# Reading substitutions in a nanobody against a lipocalin-like protein

The target is a lipocalin-like domain-containing protein from Chryseobacterium: MIKKTLFLSIATLSLFACNNDDNDNNQKIEASIVGKWQPSKYMAYSGKDGSIIASESSDANVCDKKGFIDIAANGKIHEISYYGNAESECKLDTDTTTDYTYDASSKTIQVKYDGSTEVSTIKKLTATELEVIQELTDVNGDGIKDEITAIYKRL

The starting nanobody, numbered sequentially rather than by an antibody scheme: QVQLVESGGGLVQPGGSLRLSCAASGFTFEDFRMTWVRQAPGKGPEWIATILSRLLTSYDDSTKGRFTISRDNAKNTLYLQMTSLKPEDTALYYCAKRSRYSLVPSKGGFDYRGPGTQVTVSS

Here is the predicted structure of the unmutated complex.
């Protein structure tokens, strides 16, 4: 008769528990890639020691803020974006749906575009943030490939 | 409404240099990742280089050290500086725009591209 309050905590978590059912990290349960995401910033990290080389905010006007990436559990990604130079008029730039797969063991997303497959590696995934490695290239001239990443915030 | 127009191609001897330009209009140029791609006759497209900002560039290994991608956001223009050109570099070169929200690297599919400029490296 007493244990009725236990139902509240479990029901709220089931919608986000997509895969990893194993070890809790320090303070957070691992988040799913499923959901709506919007670019926040780009980063460059030294391949030599992991230090930050550069950080660039994704400067967004009102038209940019209308766009998002919707990663659906059914294996579809919907990308929608707008462009414009005036806050009063935004024009559709991209409205595409593509197939993707997600490999949790390698932390990679495979997306098919026009017969090509593009792969992104996830550097960081939290309840609010998704960071993917976009490129490996020597940005600072030390001869070691560096990581260029994009950080998305969950909407 | 998006337009990309390449120029600067031509006939050049092996070992020579060319600078390609891509004039962009119809979108906020500085907000978008830009890419150079080439296509030789009878072959599929080949990615060369991508630039997000002046500090965030990447290159295919086959052209790294010989080709340099850059941009002038005030002029809405993308550049490819090519040096030490080889006959294998003969191709149609075009620039491409990717969505700002693209999750994956810019190797392969493109939202928009220009008609290209021909580069021919021959003795």
């Amino acid at each position: 008769m007493i244990k009725k309050t236990l139902f509240l905590s479990i029901a709220t978590l089931s919608l986000f528990a997509c895969n990893n059912d194993d070890n809790d990290n320090n303070q957070k349960i691992e988040a799913s890639i499923v959901g709506k995401w919007q670019p926040s910033k780009y980063m460059a990290y030294s391949g030599k020691d992991g230090s930050i080389i550069a950080s660039e905010s994704s400067d967004a006007n009102v038209c940019d803020k209308k766009g998002f990436i919707d990663i659906a559990a059914n294996g579809k990604i919907h990308e929608i974006s707008y462009y414009g130079n005036a806050e009063s008029e935004c024009k559709l730039d991209t409205d595409t749906t593509t197939d993707y797969t997600y490999d949790a063991s390698s932390k990679t997303i495979q997306v098919k575009y026009d017969g090509s497959t593009e792969v992104s590696t996830i550097k960081k995934l939290t309840a609010t943030e998704l960071e993917v490695i976009q490129e490996l290239t020597d940005v600072n001239g030390d001869g070691i490939k560096d990581e260029i990443t994009a950080i998305y915030k969950r909407l | 409404q998006v337009q990309l127009v390449e120029s600067g191609g031509g006939l050049v001897q092996p070992g020579g240099s060319l600078r390609l330009s891509c004039a962009a209009s119809g979108f906020t140029f500085e907000d978008f990742r830009m890419t150079w791609v080439r296509q030789a006759p009878g072959k599929g497209p080949e990615w060369i280089a991508t630039i997000l900002s002046r500090l965030l560039t990447s290159y295919d290994d086959s052209t790294k050290g010989r080709f340099t991608i850059s941009r002038d956001n005030a002029k809405n223009t993308l550049y490819l500086q090519m040096t030490s050109l080889k006959p294998e570099d003969t191709a149609l070169y075009y620039c491409a725009k990717r969505s700002r929200y693209s999750l994956v690297p810019s190797k392969g599919g493109f939202d928009y591209r220009g008609p290209g400029t021909q580069v021919t490296v021959s003795s």

All structures and effects here are computed, not measured, and each outcome comes from comparing modelled interfaces.

## Y101F

The binder's Tyr101, in CDR3, lies against target residues including Pro39, Phe68 and Ile69, and hydrogen-bonds to the Asp64 backbone. What happens when phenylalanine removes its hydroxyl?

Prediction: Binding is expected to stay about the same, and the start remains the working design. The hydrogen bond goes but most ring contacts survive, suggesting that the ring matters more.

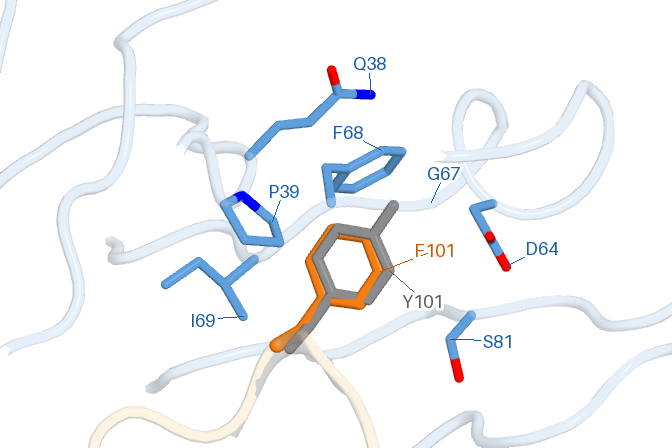
Y101F, with the old side chain gray, the new one orange and target residues, including Pro39, Asp64 and Phe68, blue. In every panel, a dashed line is a polar contact in that particular model; the text follows the consensus of the predictions, so the two can differ.

## D31L

Asp31, in CDR1, sits close to the target's Asp64. How does leucine fare in its place?

Prediction: The mutant is predicted to bind more tightly and becomes the working design. Leu31 rests against target Asp59 and Ala60, probably trading charge repulsion for useful packing.

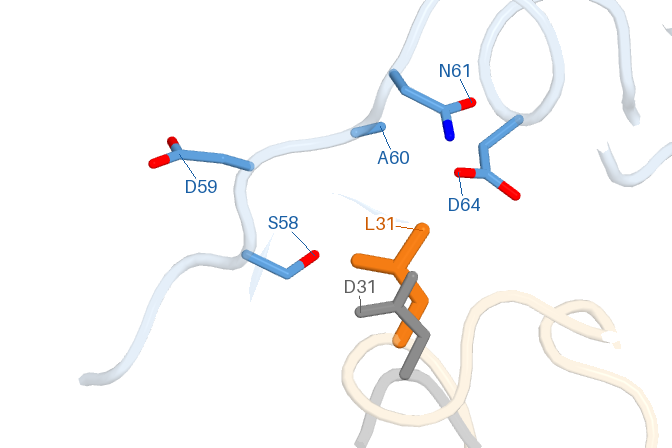
D31L beside target Asp59, Ala60 and Asp64.

## T28Y

Thr28, also in CDR1, only grazes target Asn61, Asp64 and Gly84. What does a tyrosine do here?

Prediction: The predicted effect is strongly negative, so threonine stays. Tyr28 contacts target Asn61, while the binder's Tyr101 loses a hydrogen bond to the target's Gly67 backbone. The bulky ring may disturb how neighbouring loops sit.

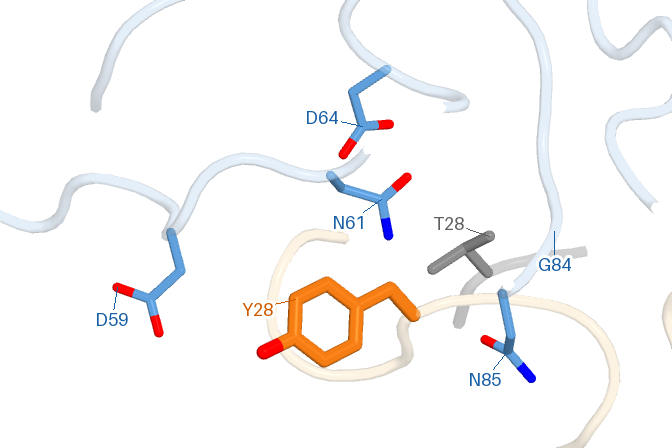
T28Y near target Asn61, Asp64 and Gly84.

## S58D/L103V/Y112R

Ser58, in CDR2, meets target Glu135 and Thr137. In CDR3, Leu103 nestles against target Ile69, Ile71 and Tyr152, and Tyr112 brushes Asp93. What if they become aspartate, valine and arginine?

Prediction: This is expected to be a much weaker binder and is set aside. It cannot be placed reliably on the target. An acid beside Glu135 or a shortened hydrophobic side chain could be responsible, but neither is tested alone.

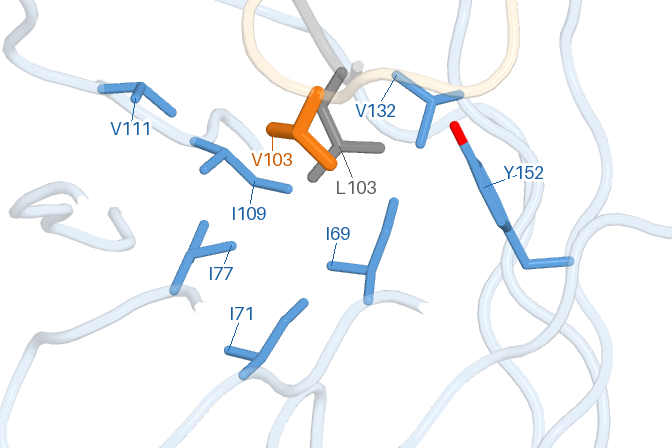
L103V among target Ile69, Ile71 and Tyr152.

## R100L/L103I/G109Y

Within CDR3, Arg100 hydrogen-bonds to the target's Ser58, Leu103 occupies its hydrophobic site, and Gly109 skims target Tyr113. How do leucine, isoleucine and tyrosine compare?

Prediction: The mutant is far inferior by the score and is dropped. Again no dependable binding arrangement emerges. Both triple mutants put a beta-branched residue at 103, which may fit poorly, though their other substitutions could equally be at fault.

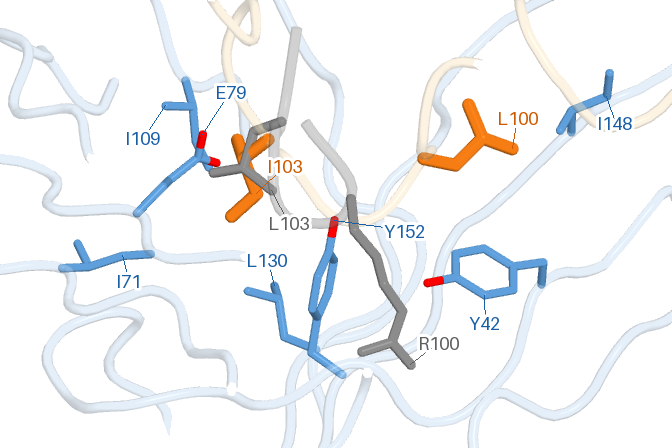
L103I and R100L with target Tyr42, Ile71 and Tyr152.

## Y101F alongside Leu31

Tyr101 now hydrogen-bonds to the target backbone at both Asp64 and Gly67. What does phenylalanine do in this setting?

Prediction: The predicted effect is about neutral, and tyrosine stays. Phe101 forfeits both bonds but keeps its packing partners, again pointing to the ring as the useful part.

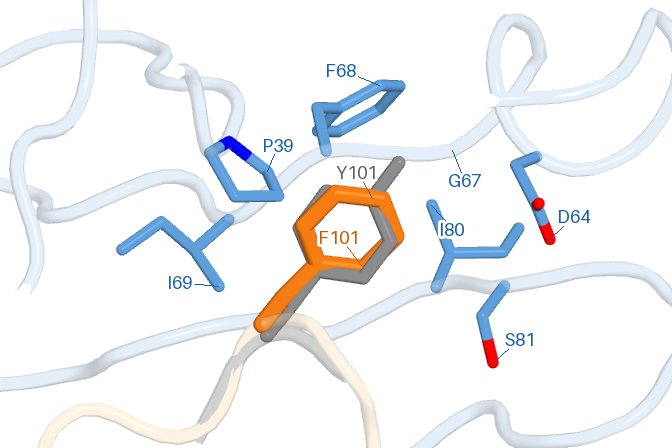
Y101F beside target Asp64, Gly67 and Phe68.

## K107R

Lys107, in CDR3, makes only glancing contact with target Glu135. Does exchanging it for arginine matter?

Prediction: The mutant is expected to be a stronger binder, and Arg107 is carried forward. It forms a salt bridge with Glu135, plausibly because its longer side chain and broad guanidinium group reach the carboxylate more easily.

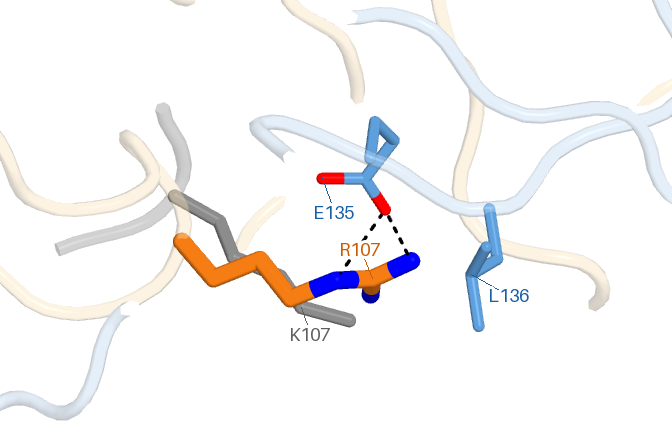
K107R with target Glu135 and Leu136.

## S58A/S99R/Y101D

The binder's Ser58 hydrogen-bonds to target Glu135, Ser99 in CDR3 bonds to target Glu79, and Tyr101 covers target Pro39 and Phe68. What follows from alanine, arginine and aspartate, respectively?

Prediction: The mutant is predicted to bind far more weakly and is not kept. Both serine hydrogen bonds vanish, Arg99 scarcely engages the target, and Asp101 keeps Pro39 but loses Phe68. Losing the ring probably hurts, although the blame cannot be apportioned.

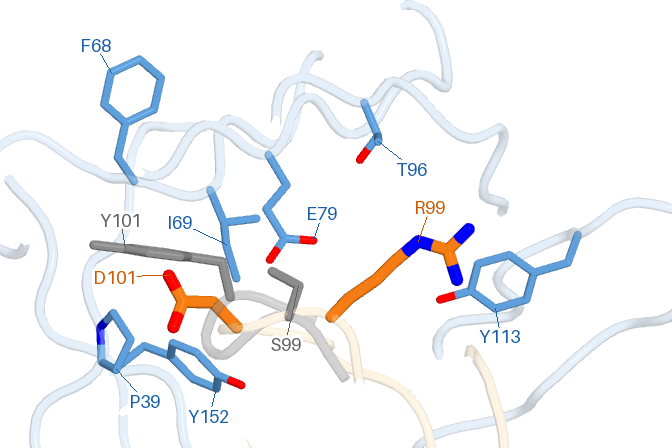
Y101D and S99R near target Pro39, Phe68 and Glu79.

## L31D

Leu31 lies against target Asp59, Ala60 and Asp64. What happens if aspartate returns, now that Arg107 is present?

Prediction: The predicted effect is large and negative, so leucine stays. Asp31 finds no stable partner and the binder shifts, consistent with an acidic patch repelling another carboxylate.

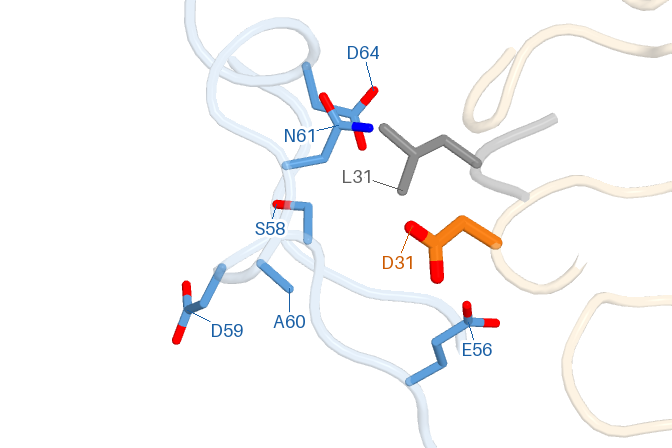
L31D near target Asp59, Ala60 and Asp64.

## T28Q/R54F/P105S

Thr28 now hydrogen-bonds to target Asp64, Arg54 in CDR2 forms a salt bridge with target Glu56, and Pro105 in CDR3 touches target Gln134. How do glutamine, phenylalanine and serine fare together?

Prediction: The mutant is superior by the score and becomes the working design. The binder repositions, with Gln28 against target Tyr83, Phe54 against target Ala54, and Ser105 hydrogen-bonded to target Glu118. The new contacts seem to outweigh the lost salt bridge, but this comparison credits only the combination.

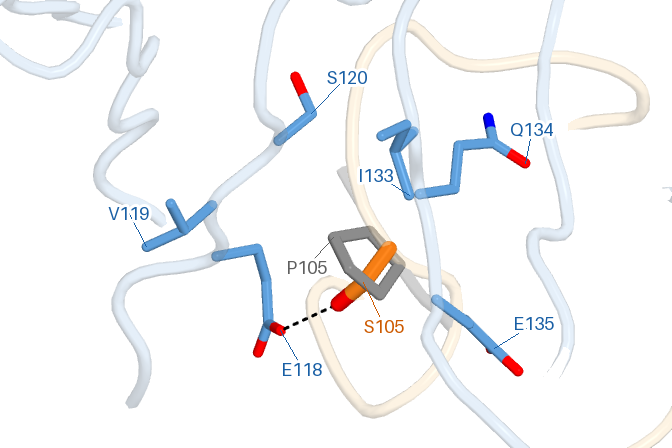
P105S beside target Glu118, Val119 and Gln134.

## Y101F/S105P/F110Y

In the new arrangement, Tyr101 hydrogen-bonds to the target's Ile80 backbone and Ser105 to its Glu118, while Phe110 in CDR3 has no lasting target contact. What if they become phenylalanine, proline and tyrosine?

Prediction: A weaker binder is expected, and the working design stands. Tyr110 gains a hydrogen bond to target Ser116, but the Ile80 and Glu118 bonds disappear, as neither Phe101 nor Pro105 has a hydroxyl. Those losses may outweigh the gain.

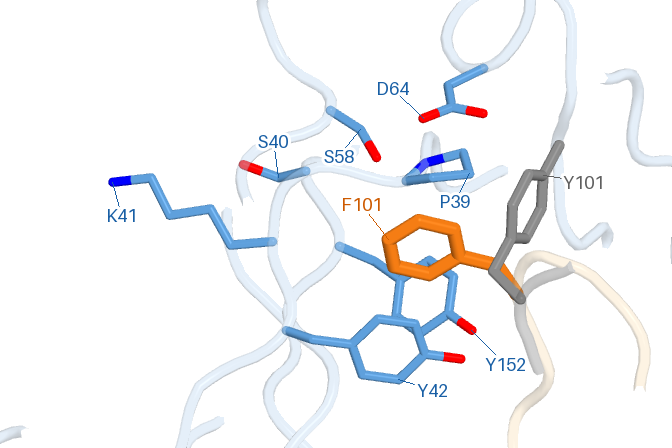
Y101F among target Pro39, Lys41 and Tyr42.

## L31D in the shifted complex

Leu31 now only brushes target Tyr83 and Gly84. How does aspartate compare here?

Prediction: The mutant is predicted to bind much more weakly, so Leu31 remains. Asp31 holds no steady contact, and in CDR3, Val104 loses target Val119 and Ser105 its bond to Glu118. The local contacts do not explain so large a penalty, though longer-range repulsion from the acidic target may contribute.

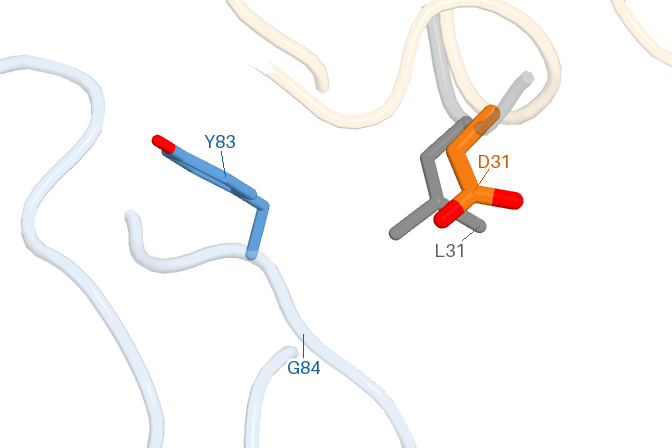
L31D beside target Tyr83 and Gly84.

## F54R

Phe54 rests on the target's Ala54. What does restoring arginine alone do?

Prediction: The result is far inferior by the score, and phenylalanine is retained. Arg54 hardly reaches target Glu56 and does not rebuild its salt bridge, while the binder's Ser102 loses a backbone hydrogen bond to target Tyr42. This arrangement appears to suit a nonpolar ring at 54.

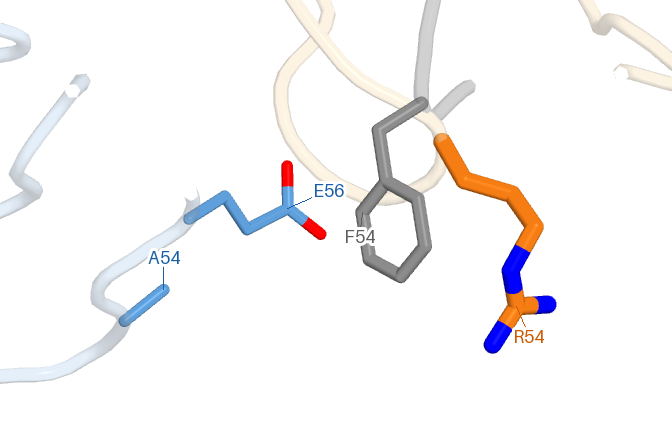
F54R with target Ala54 and Glu56.

## L31D/Y101F/F110Y

Leu31 skims target Tyr83, Tyr101 bonds to the target's Ile80 backbone, and Phe110 lacks a steady partner. What comes of combining aspartate, phenylalanine and tyrosine?

Prediction: The predicted effect is strongly negative, and none is adopted. Asp31 grazes target Glu56, Phe101 loses the Ile80 bond, and Tyr110 just reaches target Tyr113. Since L31D alone carries a large penalty, it could account for much of this.

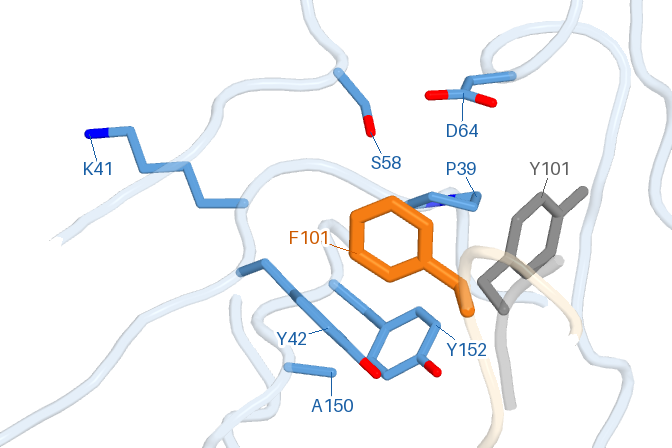
Y101F near target Pro39, Tyr42 and Tyr152.

## Q28Y/Y101F/F110Y

Gln28 leans on target Tyr83. What if tyrosine replaces it, with the same substitutions at the Ile80-bonded Tyr101 and the unengaged Phe110?

Prediction: The mutant is expected to be a far weaker binder and is set aside. Tyr28 spreads across target Tyr83, Gly84 and Asn85, but Phe101 retains only Pro39 and Tyr42, and Tyr110 merely brushes target Asp114. As with T28Y, bulk at 28 may unsettle CDR3, though that cause is not isolated here.

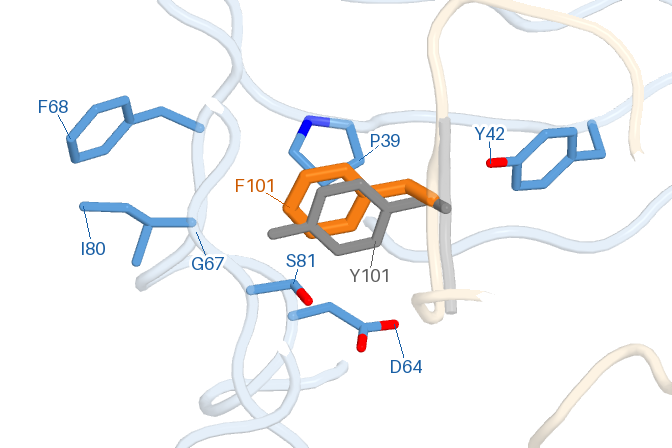
Y101F with target Pro39, Tyr42 and Ile80.

## What does this target want from a binder?

The best design carries T28Q/D31L/R54F/P105S/K107R and is predicted to bind far more tightly than the start.

Its sequence: QVQLVESGGGLVQPGGSLRLSCAASGFQFELFRMTWVRQAPGKGPEWIATILSFLLTSYDDSTKGRFTISRDNAKNTLYLQMTSLKPEDTALYYCAKRSRYSLVSSRGGFDYRGPGTQVTVSS

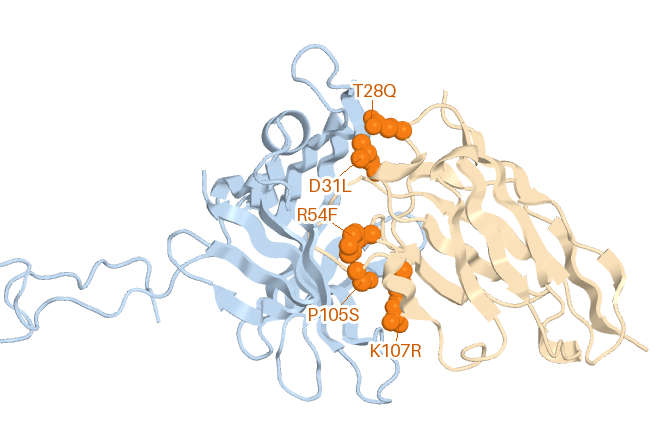
The final complex, with the target pale blue, the binder pale orange and side chains that differ from the start as orange spheres.

CDR3 carries most of the modelled interface. The predictions favor an aromatic ring at 101 against target Pro39 and Tyr42; its hydroxyl appears dispensable before the binder shifts and is not tested alone afterwards. Leu103 meets the target's hydrophobic Ile69, Ile71 and Tyr152, and Val104 its Val111 and Tyr113, although no single substitution tests either. Around this core, the favored design offers the target's acids hydrogen-bond donors and positive charges: Ser58 for Glu135, Ser105 for Glu118, Lys97 for Asp93 and Arg100 for Asp64. Arginine is preferred to lysine at 107, though its salt bridge is not among the final contacts.

In the other loops, the predictions favor nonpolar Leu31 and Phe54, with glutamine accommodated at 28. They argue most consistently against aspartate at 31, and also against tyrosine at 28 and, in the final arrangement, arginine at 54. Acids at 58 or 101 and beta-branched residues at 103 look risky too, but only on the evidence of combined substitutions.